# Reading a nanobody interface on thioredoxin

The target is thioredoxin, a small redox protein: MSEQIKHISDASFEQDVVKSDKPVLLDFWAEWCGPCKMIAPILDEVAKDYGDKLQIAKINVDENQATPAKFGVRGIPTLILFKNGAVAAQKVGALSKSQLTAFLDSHL

The starting binder is a 114-residue nanobody: QVQLVESGGGLVQAGGSLRLSCAASGSILSDYDMGWYRQAPGKQRELVAAILSSGSTHYADSVKGRFTLSRDNAKNTVYLQMNSLKPEDTAVYYCNVRLDKKYWGQGTQVTVSS

This is the structural model for those sequences.
Amino acid sequence: MSEQIKHISDASFEQDVVKSDKPVLLDFWAEWCGPCKMIAPILDEVAKDYGDKLQIAKINVDENQATPAKFGVRGIPTLILFKNGAVAAQKVGALSKSQLTAFLDSHL
Amino acid sequence: QVQLVESGGGLVQAGGSLRLSCAASGSILSDYDMGWYRQAPGKQRELVAAILSSGSTHYADSVKGRFTLSRDNAKNTVYLQMNSLKPEDTAVYYCNVRLDKKYWGQGTQVTVSS
Repeated sequence: MSEQIKHISDASFEQDVVKSDKPVLLDFWAEWCGPCKMIAPILDEVAKDYGDKLQIAKINVDENQATPAKFGVRGIPTLILFKNGAVAAQKVGALSKSQLTAFLDSHL
Repeated sequence: QVQLVESGGGLVQAGGSLRLSCAASGSILSDYDMGWYRQAPGKQRELVAAILSSGSTHYADSVKGRFTLSRDNAKNTVYLQMNSLKPEDTAVYYCNVRLDKKYWGQGTQVTVSS
């Protein structure tokens, strides 16, 4: 059922992530970021694989500066897993599908 | 807190080259995505080039093919090699982190004469 990657903003972060009734994996990215583009299809696959267990969201850091600053994001891509509105885990850098699924399974 | 010092600016004739340095104290730059920015008089500060902590780079269209950004982790320094300089490149150049921004330094003046 959860199938679509949600594109969020600083303005929508509270509603889309903090008030979410399921875990949210938030991808911090930018258009110029080659490694971000490499993980995009992996995120599509994982969204399908995890279905209703997880919402994947993306926030563009060139268009939205408050959320990256709030969570101390130093570099992209960065993936932060939120559970019940709080940071449960994070991972910096591009990763393979198997690395991403291992990360999620450890913290879901 | 990251403290950044820009250097290497100067006066150069069109077609010339300069190499700018961005040295850090207090933090290891290899953990940060970094950017070089410039500001000409009366204009807004603009991103010129960025380097991810992974080593990937991005350049503004106006400088592609002429500028090269690199990182020397052992010296905790980021460099901007500027070739084929044009009068339009005249500006104060600044470095900063891309995402966890700090106060801007004094910058380094680059002046390109025709």

The site covers thioredoxin's W32, C33, G34 and P35, a patch around V61 and D62, and the loop from V73 to I76. Numbering runs sequentially along each chain rather than following an antibody scheme. Every structure and binding effect here is computed, not measured.

Each variant is compared with the parent sequence, meaning the best design up to that point. Mutations are always in the nanobody.

## CDR2 beside W32 and P35

Problem: Nanobody A50 rests against target W32. What does A50→Y do?

Solution: It is predicted to be very damaging, and no reliable complex emerges. The space beside the tryptophan probably fits a methyl group but not a ring.

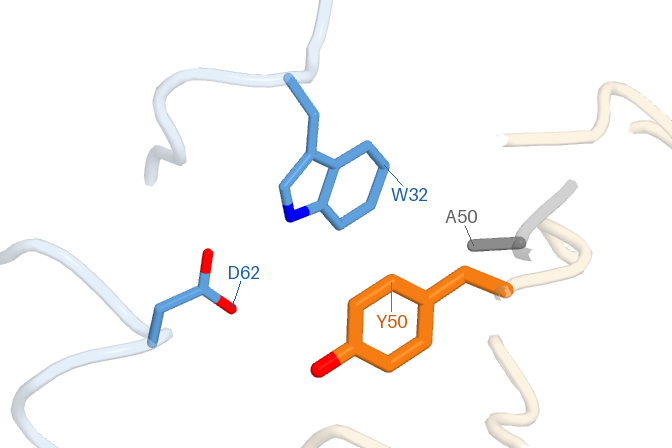
A50→Y near target W32 and D62, with the old side chain gray, the new one orange and target residues blue. These views use one predicted model apiece and draw its polar contacts as dashes; the description keeps to bonds found in a majority of the models.

Problem: L52 contacts target W32 and P35. How does L52→I fare?

Solution: The variant ranks worse, with an uncertain binding mode. Isoleucine is equally greasy but branches closer to the backbone, so shape likely matters here.

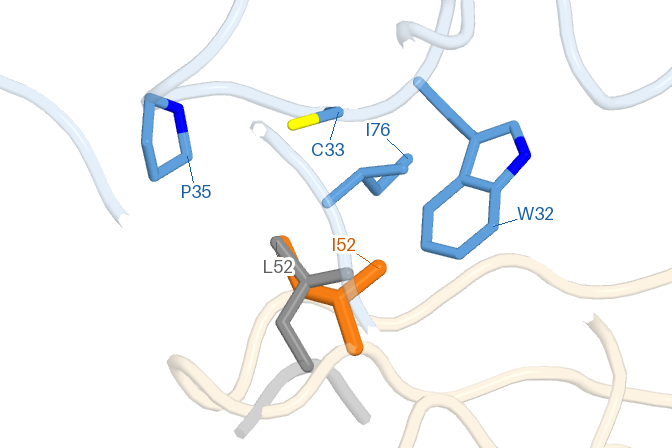
L52→I beside target W32, P35 and I76.

## CDR1 and the R74 loop

Problem: D33, in CDR1, lies against target G75 and hydrogen-bonds to the backbones of R74 and I76. What follows from D33→Q?

Solution: Predicted binding is far worse, and the nanobody cannot be placed with confidence. Glutamine is longer and neutral, and may miss the backbone that aspartate reaches.

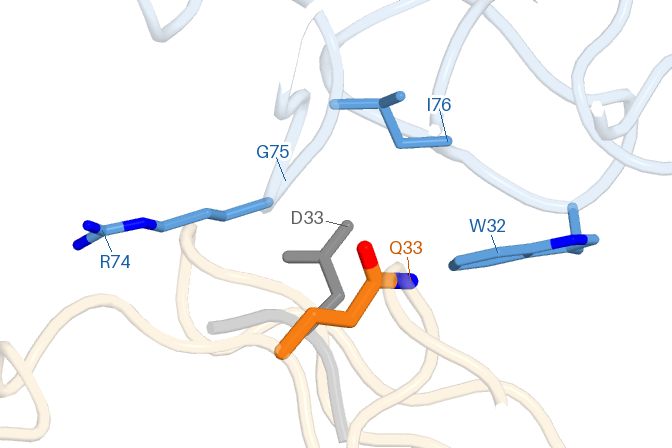
D33→Q overlaid on the parent's pose, with target R74, G75 and I76.

Problem: What about D33→Y, at that same contact with the target's R74–I76 backbone?

Solution: This ranks far worse too, without a dependable pose. Both results suggest a tight spot suited to a short hydrogen-bond acceptor.

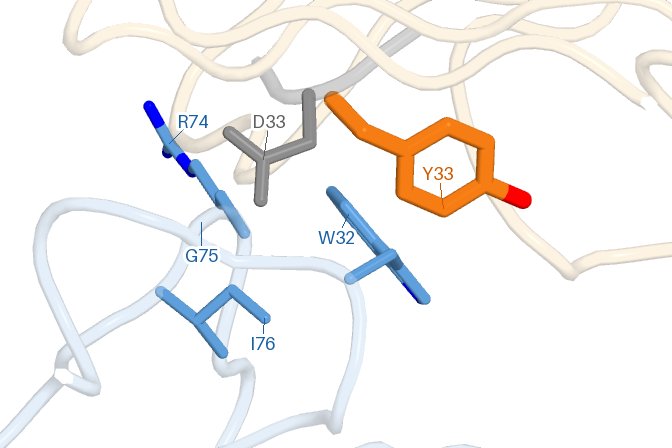
D33→Y overlaid on the parent's pose, with target R74, G75 and I76.

## Around W32, V61 and P35

Problem: H58, in CDR2, leans on target W32. What is the effect of H58→I?

Solution: The mutation is predicted to be severely damaging, leaving the docking unresolved. A branched side chain may be a poor substitute for a flat ring against tryptophan.

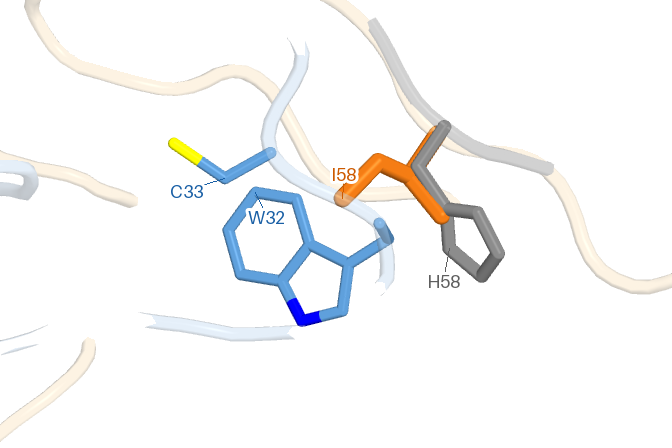
H58→I overlaid on the parent's pose, near target W32 and C33.

Problem: L99, in CDR3, touches target V61, V73, R74 and G75. Does L99→I change things?

Solution: It is predicted to be tolerated, ranking about level, and is not kept. Isoleucine loses R74 but holds the other contacts, so this patch seems less particular about shape.

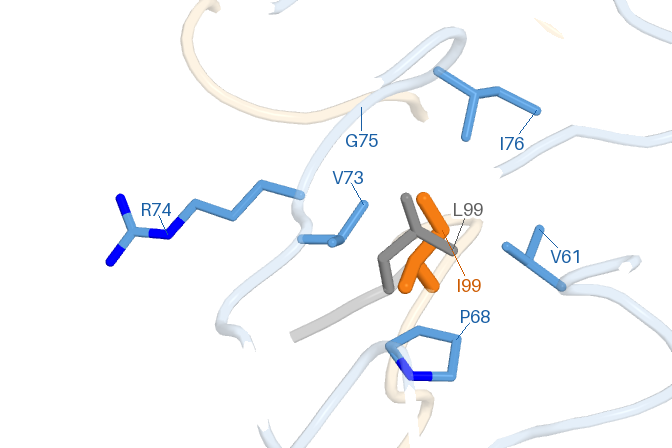
L99→I among target V61, V73, R74 and G75.

Problem: Back at the leucine touching target W32 and P35, how does L52→E do?

Solution: It ranks far worse and yields no trustworthy pose. Burying a charge against these nonpolar rings is probably costlier than isoleucine's change of shape.

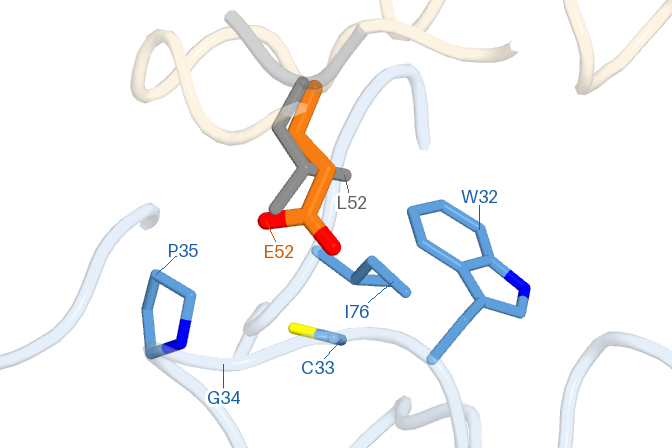
L52→E overlaid on the parent's pose, near target W32, P35 and I76.

Problem: S54, in CDR2, only grazes target P35. What happens with S54→D?

Solution: The variant is predicted to bind much worse, and its placement is uncertain. So slight a contact does not explain this, though the charge might disturb the loop.

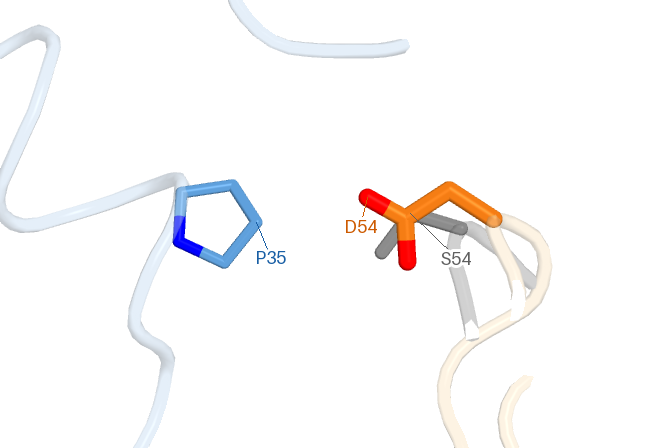
S54→D beside target P35.

Problem: S56, further along CDR2, sits against target P35. What does S56→Y bring?

Solution: It is predicted to be advantageous and enters the parent sequence. Tyrosine lies along target C33, G34 and P35 and hydrogen-bonds to the W32 backbone. Its ring likely covers surface that serine cannot reach.

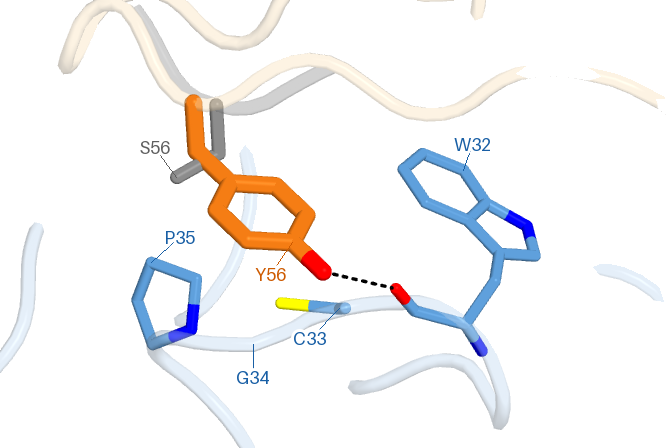
S56→Y along target W32, C33, G34 and P35.

Problem: R98, in CDR3, contacts target W32 and forms a salt bridge with D62. How does R98→Y compare?

Solution: The variant ranks better and becomes the parent sequence. Tyrosine still lies against W32 and hydrogen-bonds to both W32 and D62. A ring with a polar tip appears to suit this mixed surface better than a flexible cation.

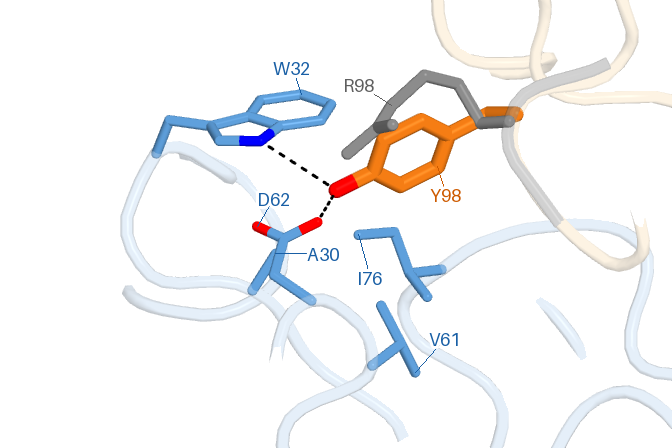
R98→Y near target W32, V61 and D62.

## The rim near V92 and A69

Problem: S53, in CDR2, makes no consistent contact with the target. What comes of S53→I?

Solution: Predicted binding is better, and the mutation joins Y56 and Y98 in the parent sequence. Isoleucine just brushes target R74, G75 and V92. It may add a little nonpolar coverage, but such faint contacts leave the gain largely unexplained.

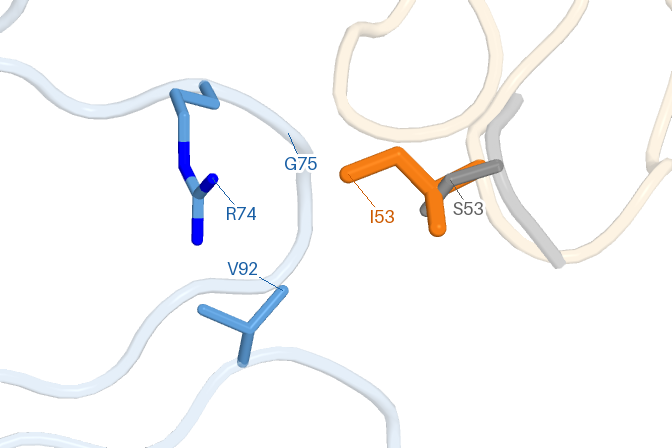
S53→I near target R74, G75 and V92.

Problem: D100, in CDR3, lightly touches target A69. What does D100→G do?

Solution: It ranks worse, despite a new backbone hydrogen bond to target V73. Nanobody L47 gains contact with W32, and Y98 with V73 and R74. However, L52 loses target I76, and Y56 loses its contact and hydrogen bond with W32. Glycine's flexibility may let the interface settle differently, at CDR2's expense.

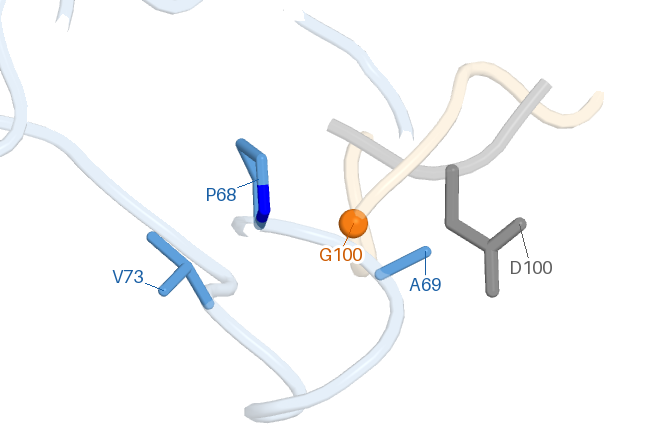
D100→G near target P68, A69 and V73.

## CDR2 and CDR3 across the site

Problem: H58 still rests on target W32. How does H58→Y fare?

Solution: The predicted effect is neutral, so histidine stays. Tyrosine keeps the W32 contact, while L52 loses target I76. Set beside the isoleucine result, this suggests that a flat ring is what counts.

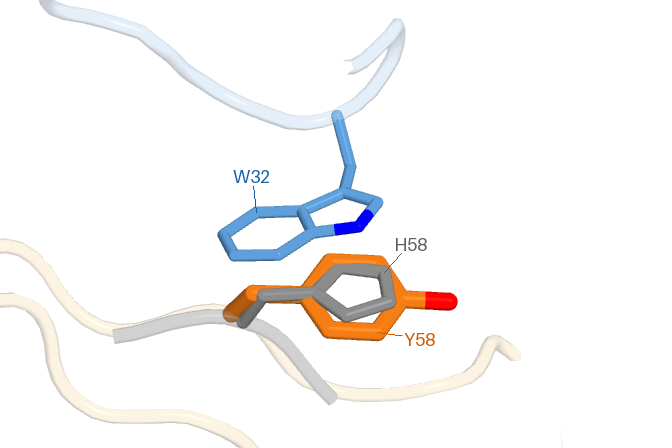
H58→Y beside target W32.

Problem: In the current parent, Y56 spans target W32 through P35 and hydrogen-bonds to the W32 and G34 backbones. What about Y56→T?

Solution: A large loss of binding is predicted. The pose shifts, and threonine makes no lasting target contact. It has a hydroxyl but presumably lacks the reach.

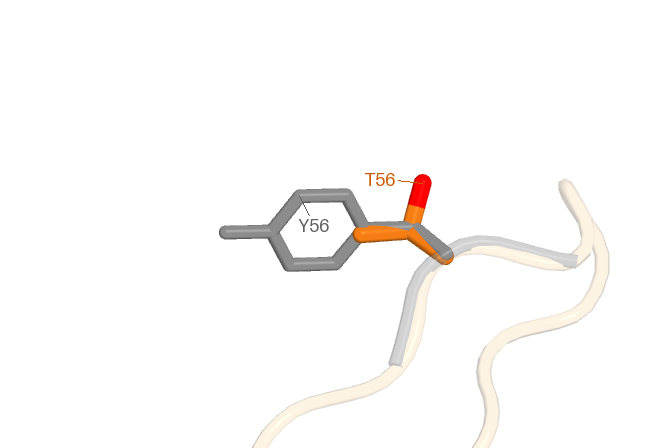
Y56→T with the old binder overlaid on the new pose, and no target residue close enough to draw.

Problem: D100 skims target A69. What is the result of D100→E?

Solution: It is predicted to be tolerated, with no clear gain, and is not adopted. Glutamate meets A69 more fully and Y98 picks up target I76. This rim position seems to accept either acid.

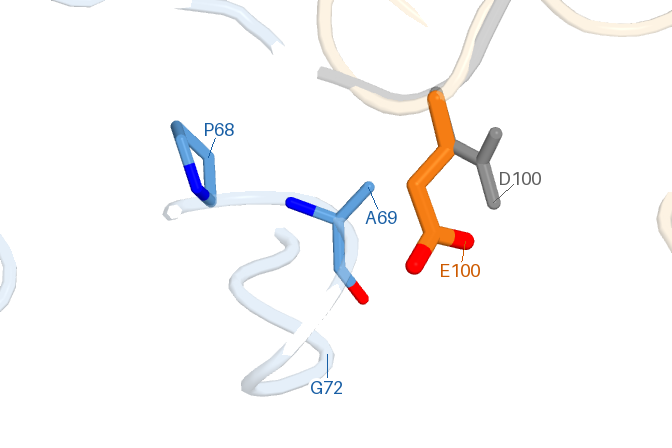
D100→E near target P68, A69 and G72.

Problem: Y98 now touches target W32 and V61 and hydrogen-bonds to W32 and D62. What follows from Y98→D?

Solution: The variant ranks far worse, with no convincing complex. Aspartate probably covers W32 less well than tyrosine or arginine, and its charge would repel D62.

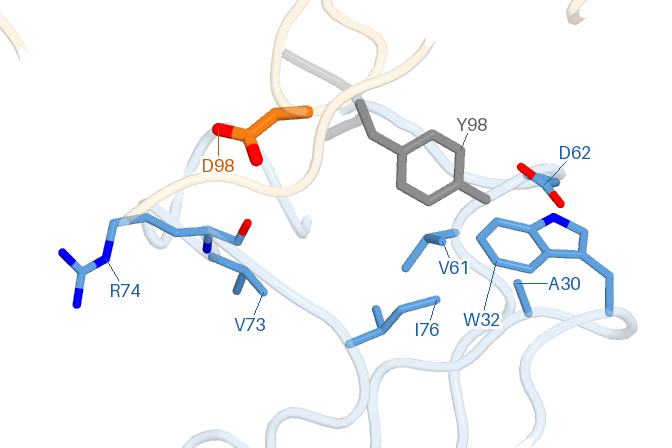
Y98→D overlaid on the parent's pose, near target W32, V61 and D62.

Problem: Y56 covers the target's W32–P35 stretch and bonds to its backbone. What does Y56→G do?

Solution: It is predicted to be highly damaging. Glycine holds no stable contact, the nanobody shifts, and Y98 loses target V61. As with threonine, removing the ring appears to remove an anchor for the whole pose.

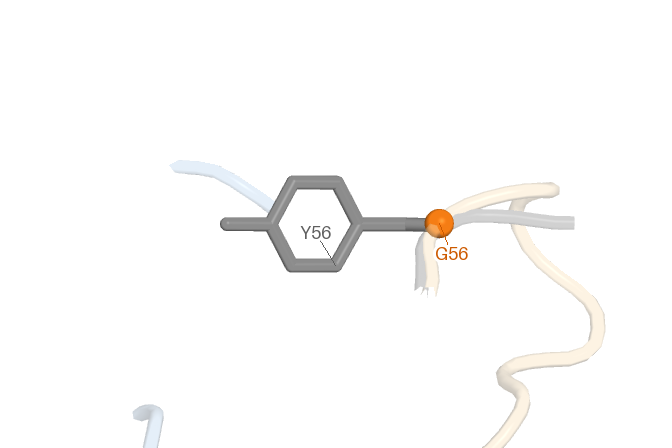
Y56→G with the old binder overlaid on the new pose, and no target residue close enough to draw.

## What thioredoxin wants from a binder

The best design carries S53→I/S56→Y/R98→Y. It ranks far better than the start and has a confidently predicted interface.

Its sequence is: QVQLVESGGGLVQAGGSLRLSCAASGSILSDYDMGWYRQAPGKQRELVAAILISGYTHYADSVKGRFTLSRDNAKNTVYLQMNSLKPEDTAVYYCNVYLDKKYWGQGTQVTVSS

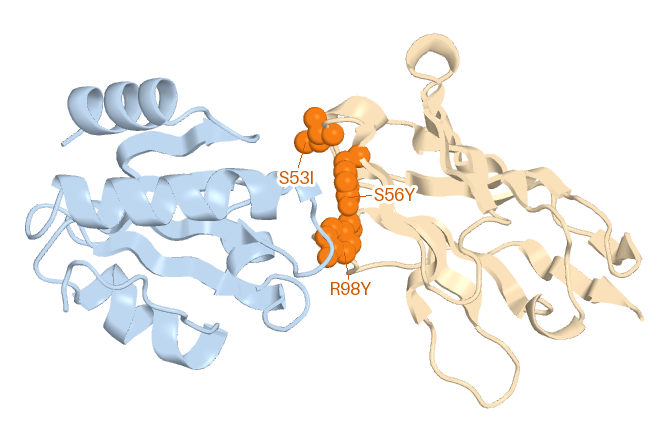
The final complex, with thioredoxin pale blue, the nanobody pale orange and the side chains that differ from the start as orange spheres.

The predictions favor surrounding target W32 with closely fitted nanobody side chains: a small alanine at 50, leucine at 52, and histidine or tyrosine at 58. They favor tyrosines at 56 and 98, which pair ring contact with hydrogen bonds, one along the target's W32–P35 stretch and the other between W32 and D62.

On the target's V73–I76 loop, they favor the short aspartate at nanobody position 33 and leucine or isoleucine at 99. Nanobody D31 and Y32 also engage target R74, though neither is varied here. At the rim, isoleucine is preferred to serine at 53, and either acid serves at 100.

The changes predicted to hurt are larger side chains at 33 or 50, isoleucine at 52 or 58, negative charge at 52, 54 or 98, a small residue at 56, and glycine at 100.